Designing a minibinder against hydrogenase maturation protease

A phenylalanine on a surface loop is the landmark of this site on hydrogenase maturation protease. A leucine and a methionine from another loop extend the hydrophobic patch, and acidic residues lie around it. All structures and binding effects described here are computed, not measured.

Target sequence: MGCVNGMIKAIGIGNRLMMDDGIAIEILENLKNNLESMGIQVIIGETDFQSCFHQLKEDDFVIILDAAYSGKAAGSIHLYNLEEVITTYGETGFQHDMSIFDLMRLYSNPLRGCLIGIEAAEAGFGCELSEALKGVFNEICLEVERIICEKVRWFSGYVK

Starting binder sequence: EMTEKEASNLLKDALRRPGIIEPFSDPRDQLEEMLDYLRKSKNPSQKKMREMLIEVLEEFLRRQ

Computed backbone of the complex, before any changes:
């Protein structure tokens, strides 16, 4: 019986001490109760990528949130399949350490899921988001929640 | 709340990031700038976190 129908796991990566680099963490902390009520495991990974990777199981659907540094409008949201990220040689504009994606490549069993990137305005030492991201934070949270809810419906309808 | 270990790990990560602080920053100047920022912040909801970060940063400075 393999007692595991995969879970949906939402992982926030970043450093909350580095202004907008913490945007994914801020979003997931805001959405945590709602997401958990839908059966989504929320993982605040911060900068510990190996620990996050070891919590993942083969059947999981993994949603990774991270800051993007691609020169596009601050607060814009970018959605990629994890397979696309792994196969495009890291040309997604994320400045985060590539170690979680490197780990995915090494194990040859790519995880199912997506990457939600949130375009940063500023990343320096600071424990608050930039003014640009603060101004649109609630809008970002609503859109991210909408995207995640869509993935939950797809996953739940598919595996039922 | 935030533990000493968690604070240390986040601060060490911040210090490893190339070019995140002004171009003339040496490691001690970076630590002092971080400390100055934390001491000037008045956000009451982050008080315990800020106090822990200050304590860890002061220890980093003693070791440098």
């Amino acid at each position: 019986m393999g007692c595991v129908n995969g879970m949906i796991k939402a992982i926030g990566i970043g450093n909350r001490l580095m202004m907008d680099d913490g945007i994914a963490i801020e979003i997931l902390e805001n959405l945590k109760n709602n997401l958990e009520s839908m059966g989504i495991q929320v993982i605040i990974g911060e900068t510990d990528f190996q620990s996050c990777f070891h919590q993942l199981k083969e059947d999981d659907f993994v949603i990774i949130l991270d800051a993007a540094y691609s020169g596009k409008a601050a607060g814009s949201i970018h959605l990629y399949n994890l397979e696309e990220v792994i196969t495009t040689y890291g040309e997604t504009g994320f400045q985060h350490d590539m170690s979680i994606f490197d780990l995915m490549r090494l194990y040859s069993n790519p995880l199912r899921g997506c990457l939600i990137g949130i375009e940063a305005a500023e990343a320096g030492f600071g424990c608050e988001l930039s003014e640009a991201l603060k101004g649109v934070f609630n809008e970002i949270c609503l859109e991210v929640e909408r995207i995640i809810c869509e993935k939950v419906r797809w996953f739940s309808g598919y595996v039922k | 709340e935030m533990t000493e270990k968690e604070a240390s790990n986040l601060l060490k990560d911040a210090l490893r990031r190339p070019g995140i602080i002004e171009p003339f920053s040496d490691p001690r100047d970076q630590l002092e700038e971080m400390l100055d920022y934390l001491r000037k912040s008045k956000n009451p909801s982050q008080k315990k976190m800020r106090e822990m970060l200050i304590e860890v940063l002061e220890e980093f400075l003693r070791r440098q």

The binder has 64 residues and three helices. Its first helix and the following loop lie along target Asn15, Leu17 and Met18, its second helix covers target Phe125, and its third reaches target Leu17 and Cys127. Each trial makes replacements in the parent sequence, the best binder so far, and is compared with it.

Trial 1 combines Met49His and Leu53Met in the third helix, and predicted affinity decreases. In the parent, Met49 rests against target Cys127 and Leu53 against target Leu17. The variant cannot be docked reliably, so its contacts are unknown, though a polar histidine may suit this nonpolar surface less well.

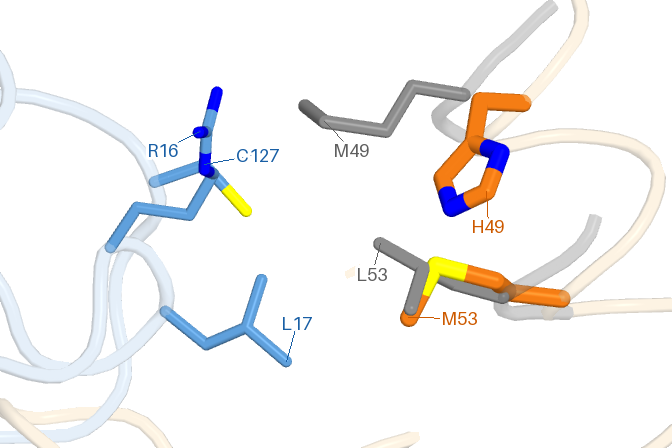
Met49His and Leu53Met overlaid on the parent's pose near target Arg16, Leu17 and Cys127, with old side chains gray, new ones orange and target residues blue. In every panel, a dashed line is a polar contact in that particular model; the text follows the consensus of the predictions, so the two can differ.

Trial 2, with Ile20Glu, Asp29Glu and Leu53Ala, scores below the parent sequence. Binder Ile20 normally covers target Met18, while Asp29 has no lasting partner. No dependable binding mode emerges. Putting a charge beside the methionine and shrinking the side chain against target Leu17 could both contribute.

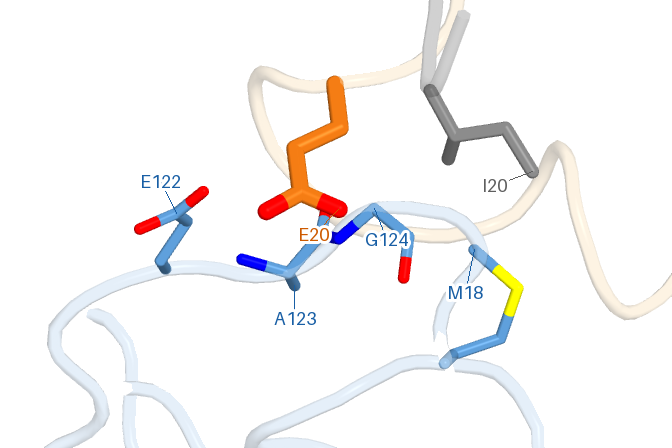
Ile20Glu overlaid on the parent's pose near target Met18 and Ala123.

Trial 3 makes the single replacement Arg17Leu, which is predicted to be deleterious. This loop arginine lies along target Met18 and forms a salt bridge with target Asp21. The variant's placement is uncertain, but leucine cannot supply the charge, which probably matters here.

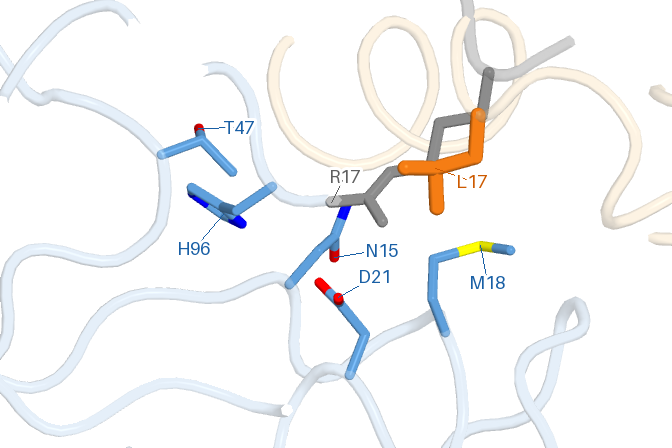
Arg17Leu overlaid on the parent's pose near target Met18 and Asp21.

In trial 4, Asp13Tyr, Met34Asn and Tyr37Phe are together disfavored by the calculation. In the parent, Asp13 hydrogen-bonds to target Asn15, Met34 touches target Phe125, and Tyr37 hydrogen-bonds to the backbone of target Cys127. Phenylalanine lacks the hydroxyl for that bond, but with several changes and no reliable model, the cause stays open.

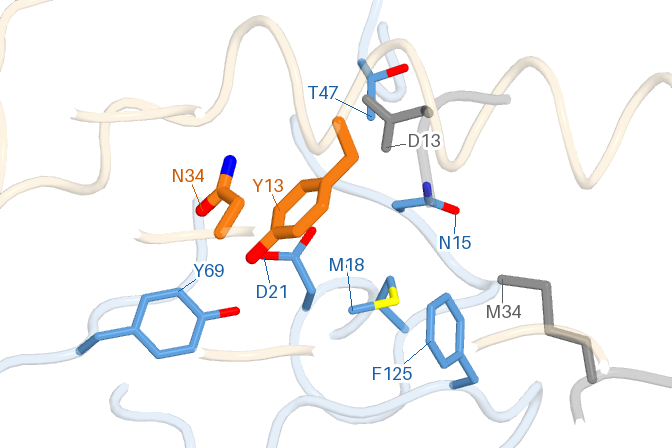
Asp13Tyr and Met34Asn with target Asn15, Thr47 and Phe125.

Trial 5 introduces Ile20Gly, and predicted affinity decreases. The variant finds no convincing position on the target. Glycine leaves no side chain to cover target Met18 and makes the binder loop more flexible, and either effect could be responsible.

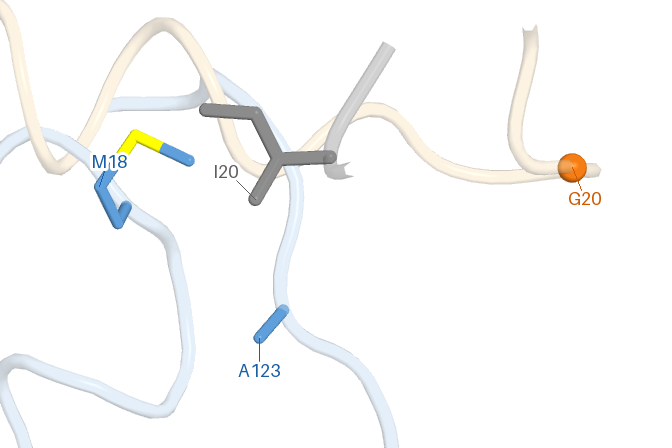
Ile20Gly overlaid on the parent's pose near target Met18 and Ala123.

Trial 6 introduces Asn9Arg in the first helix, and predicted affinity increases. The asparagine has no steady partner, whereas the arginine reaches target Asp48 and forms a salt bridge. A long, positive side chain appears to suit this acidic edge of the site. Arg9 enters the parent sequence.

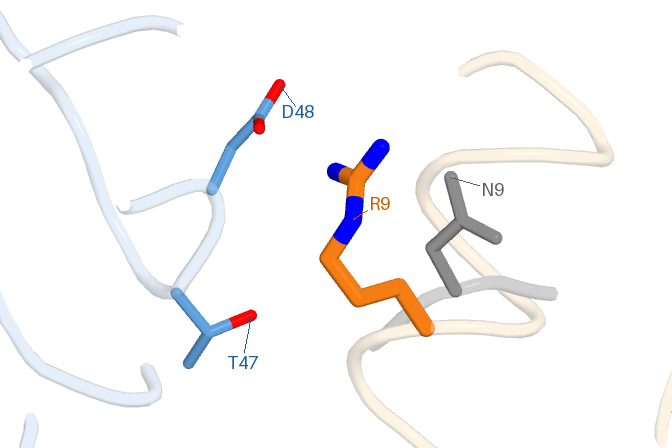
Asn9Arg with target Thr47 and Asp48.

Trial 7 brings together Ala14Ile, Arg17Tyr and Met49Trp and scores far below the parent. The original residues meet target Met18, Asp21 and Cys127. Tyrosine cannot keep the salt bridge, and the added bulk may crowd the interface, although no trustworthy model is available to check this.

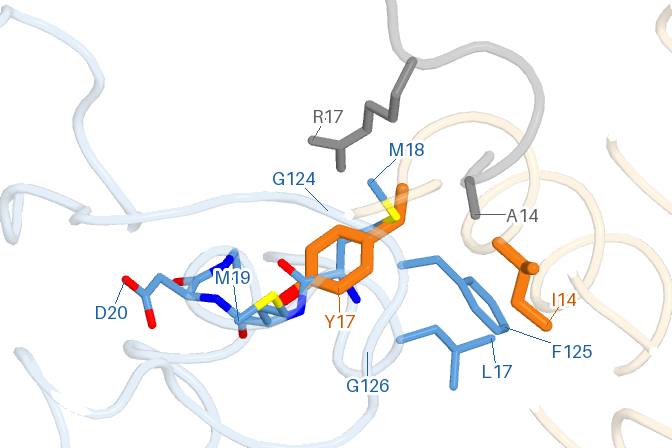
Ala14Ile and Arg17Tyr overlaid on the parent's pose near target Leu17, Met18 and Asp21.

With Leu10Ile and Leu38Gln in trial 8, predicted affinity decreases sharply. Binder Leu10 nestles against target Asn15, Leu17 and Glu46, its backbone hydrogen-bonded to that asparagine, while Leu38 touches target Phe125. The variant's binding mode is unresolved. Altered branching at one leucine and polarity at the other may disturb the hydrophobic fit.

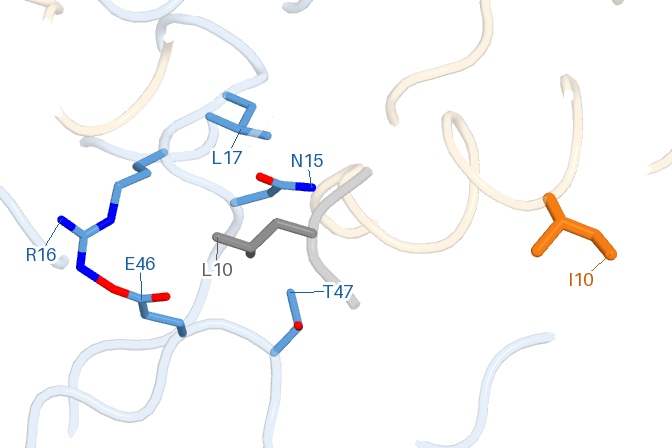
Leu10Ile overlaid on the parent's pose near target Asn15, Leu17 and Glu46.

Trial 9 combines Ser45Lys, Gln46His and Leu53Val, and predicted affinity increases sharply. The loop residues Ser45 and Gln46 offer little contact beforehand. Now Lys45 forms a salt bridge with target Glu26, while His46 hydrogen-bonds to the same glutamate and leans against target Arg16. Val53 keeps the contact with target Leu17.

Elsewhere, binder Met49 gains target Arg16 and Leu17, binder Arg50 gains target Cys127, and binder Leu11 loses its packing against target Leu17 and Phe125. The new polar contacts plausibly help, but no replacement is tested alone. All three are carried forward.

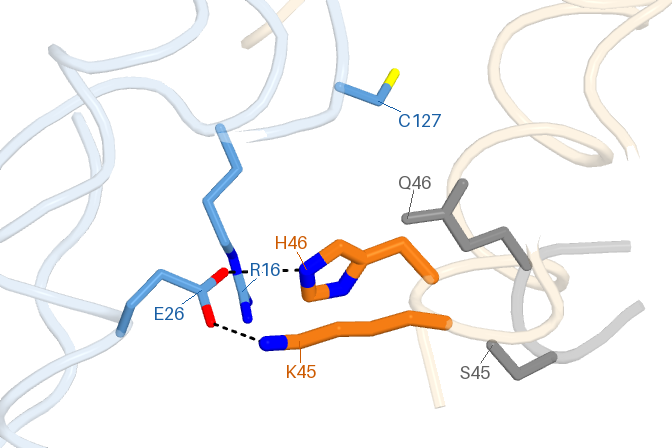
Ser45Lys and Gln46His with target Arg16, Glu26 and Cys127.

Trial 10, pairing Glu6Lys with Ser41Asn, is favored by the calculation. Position 6 has no steady target contact before or after, and Asn41 only grazes target Cys127 and Glu128, where serine had no partner. These contacts explain little, though a more positive binder may suit the acidic target. Both replacements join the parent sequence.

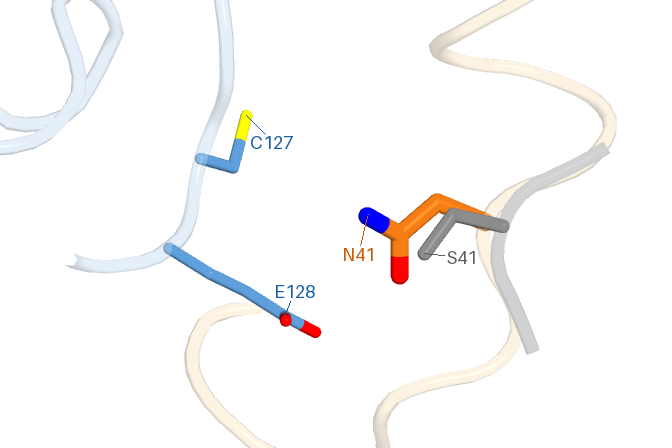
Ser41Asn with target Cys127 and Glu128.

Trial 11 makes Pro18Leu, Phe60Trp and Gln64Leu, a set predicted to be strongly deleterious. Unlike the proline, binder Leu18 reaches target Met18 and Phe125. Binder Arg17 sits closer against target Asp21, but Ile20 loses target Met18. Positions 60 and 64 remain away from the interface. The leucine may gain its contacts at the expense of the loop's shape.

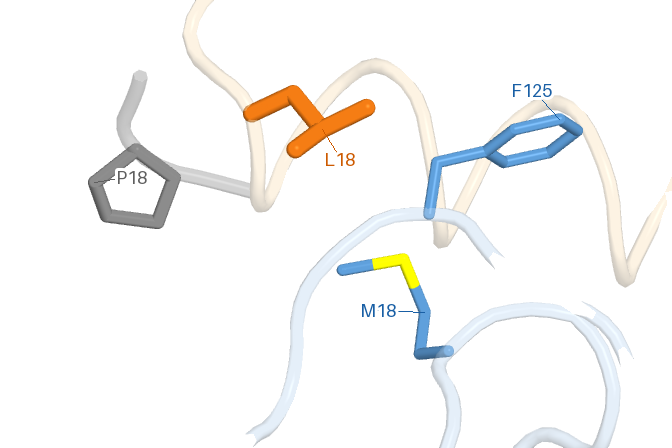
Pro18Leu with target Met18 and Phe125, the parent overlaid on the new pose.

In trial 12, Leu10Ser, Arg16His and Met49Glu score well below the parent. Binder Arg16 has no steady partner, but Leu10 and Met49 both touch target Leu17. The variant cannot be placed with confidence; losing hydrophobic cover around that leucine is a likely cause.

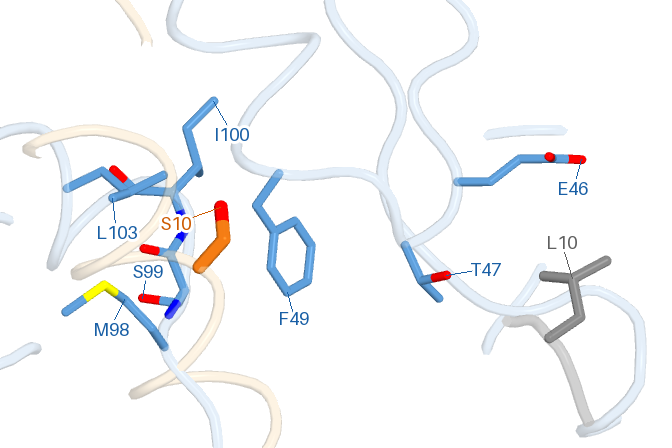
Leu10Ser overlaid on the parent's pose near target Glu46 and Thr47.

Trial 13 pairs Glu33Met with Tyr37Arg in the second helix and is strongly disfavored. Position 33 makes no lasting contact either way. Tyr37 lies across target Phe125, Gly126 and Cys127, whereas arginine gives up that packing and the bond to Cys127, hydrogen-bonding to the Phe125 backbone instead. New contacts from binder Ile20 to target Phe125 and binder Asn43 to target Glu128 apparently do not compensate.

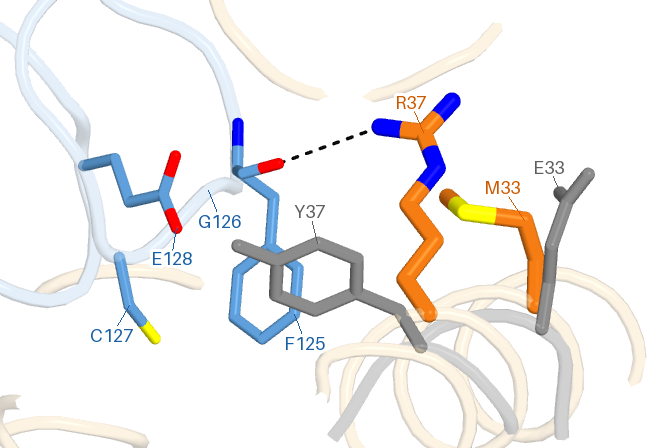
Glu33Met and Tyr37Arg with target Phe125, Gly126, Cys127 and Glu128.

Trial 14 introduces Leu11Trp, Tyr37Gln and Arg50Leu, and predicted affinity decreases steeply. Position 11 still only brushes target Leu17, and position 50 still touches target Cys127. Gln37 bonds to the backbone of target Phe125 without the tyrosine's packing, and binder His46 leaves target Arg16 and Glu26 for Cys127. Either loss could contribute.

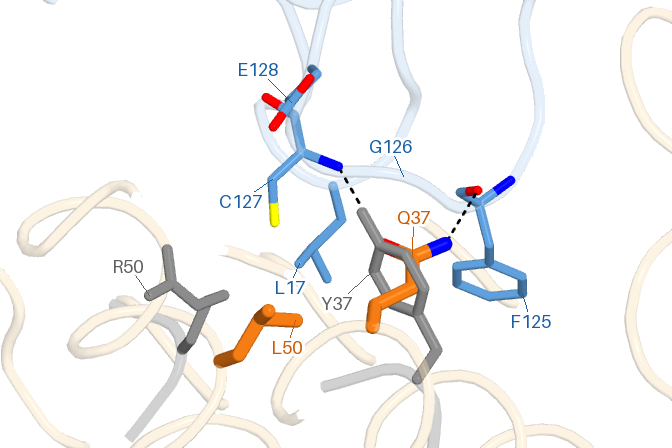
Tyr37Gln and Arg50Leu with target Phe125, Gly126 and Cys127.

Trial 15, with Pro18Leu and Ser25Ala, scores far below the parent sequence. Position 25 stays out of contact. Binder Leu18 again meets target Met18 and Phe125, and Arg17 presses against target Asp21, while binder Ile20 loses target Met18 and Asp13 loses target Thr47.

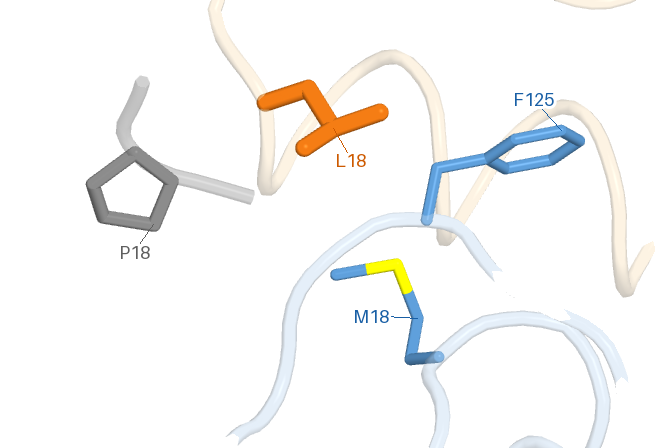
Pro18Leu beside target Met18 and Phe125, with the parent overlaid on the new pose.

Trial 16 tests Tyr37Arg alone, and it is predicted to be strongly deleterious. A hydrogen bond to the backbone of target Phe125 again replaces the tyrosine's contacts. This replacement is enough for a large penalty, suggesting that the flat target loop needs the ring, its well-placed hydroxyl, or both.

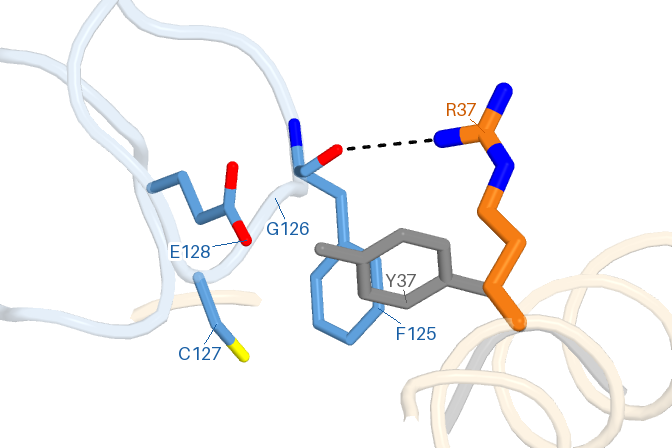
Tyr37Arg with target Phe125, Gly126 and Cys127.

Trial 17 makes Leu10Trp, and predicted affinity decreases greatly. The leucine fits against target Asn15 and Leu17, while the tryptophan variant has no reliable docked structure. The larger ring probably does not fit, so hydrophobicity alone seems insufficient here.

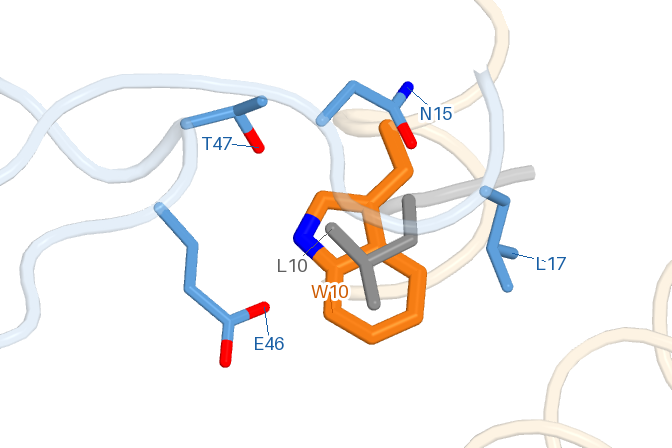
Leu10Trp with target Asn15, Leu17, Glu46 and Thr47.

In trial 18, Pro18Leu and Asp36Glu are heavily disfavored by the calculation. Position 36 has no steady partner, and the contacts shift as in trial 15. Pro18Leu is never tested alone, but similar results with different companions suggest that the rigid proline holds binder Ile20 against target Met18.

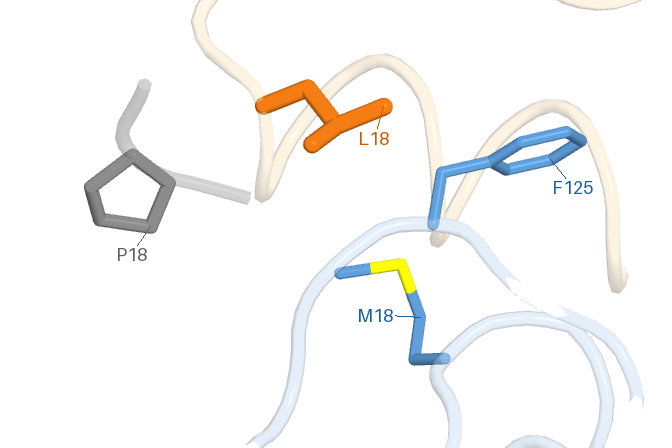
Pro18Leu next to target Met18 and Phe125, with the parent overlaid on the new pose.

The best design overall comes from trial 10 and carries Glu6Lys, Asn9Arg, Ser41Asn, Ser45Lys, Gln46His and Leu53Val. It scores far above the starting binder, and its interface is modelled with confidence.

Final binder sequence: EMTEKKASRLLKDALRRPGIIEPFSDPRDQLEEMLDYLRKNKNPKHKKMREMVIEVLEEFLRRQ

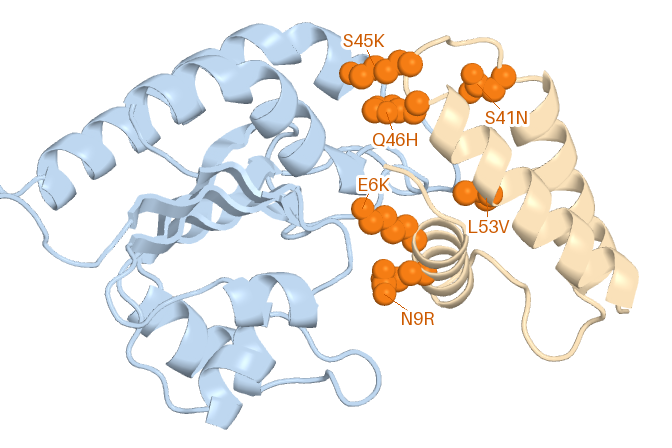
The final complex, with the target pale blue, the binder pale orange and side chains that differ from the start as orange spheres.

The predictions favor a closely fitted hydrophobic center. Binder Leu10, Ala14, Met49 and Val53 surround target Leu17, and Ile20 covers target Met18. Binder Met34, Tyr37 and Leu38 meet target Phe125, with the tyrosine also bonding to the backbone of target Cys127. Single replacements directly support keeping Leu10, Arg17, Ile20 and Tyr37.

Around this center, the predictions favor positive side chains facing the target's acids: binder Arg9 with Asp48, Arg17 with Asp21 and Lys45 with Glu26. Hydrogen bonds complete the rim, from binder Asp13 to target Asn15, His46 to target Arg16 and Glu26, and Asn43 to target Glu128. They disfavor added bulk at binder position 10, loss of the charge at 17 or the side chain at 20, flexible polar substitutes for Tyr37, and probably leucine in place of Pro18, despite the new contacts it makes.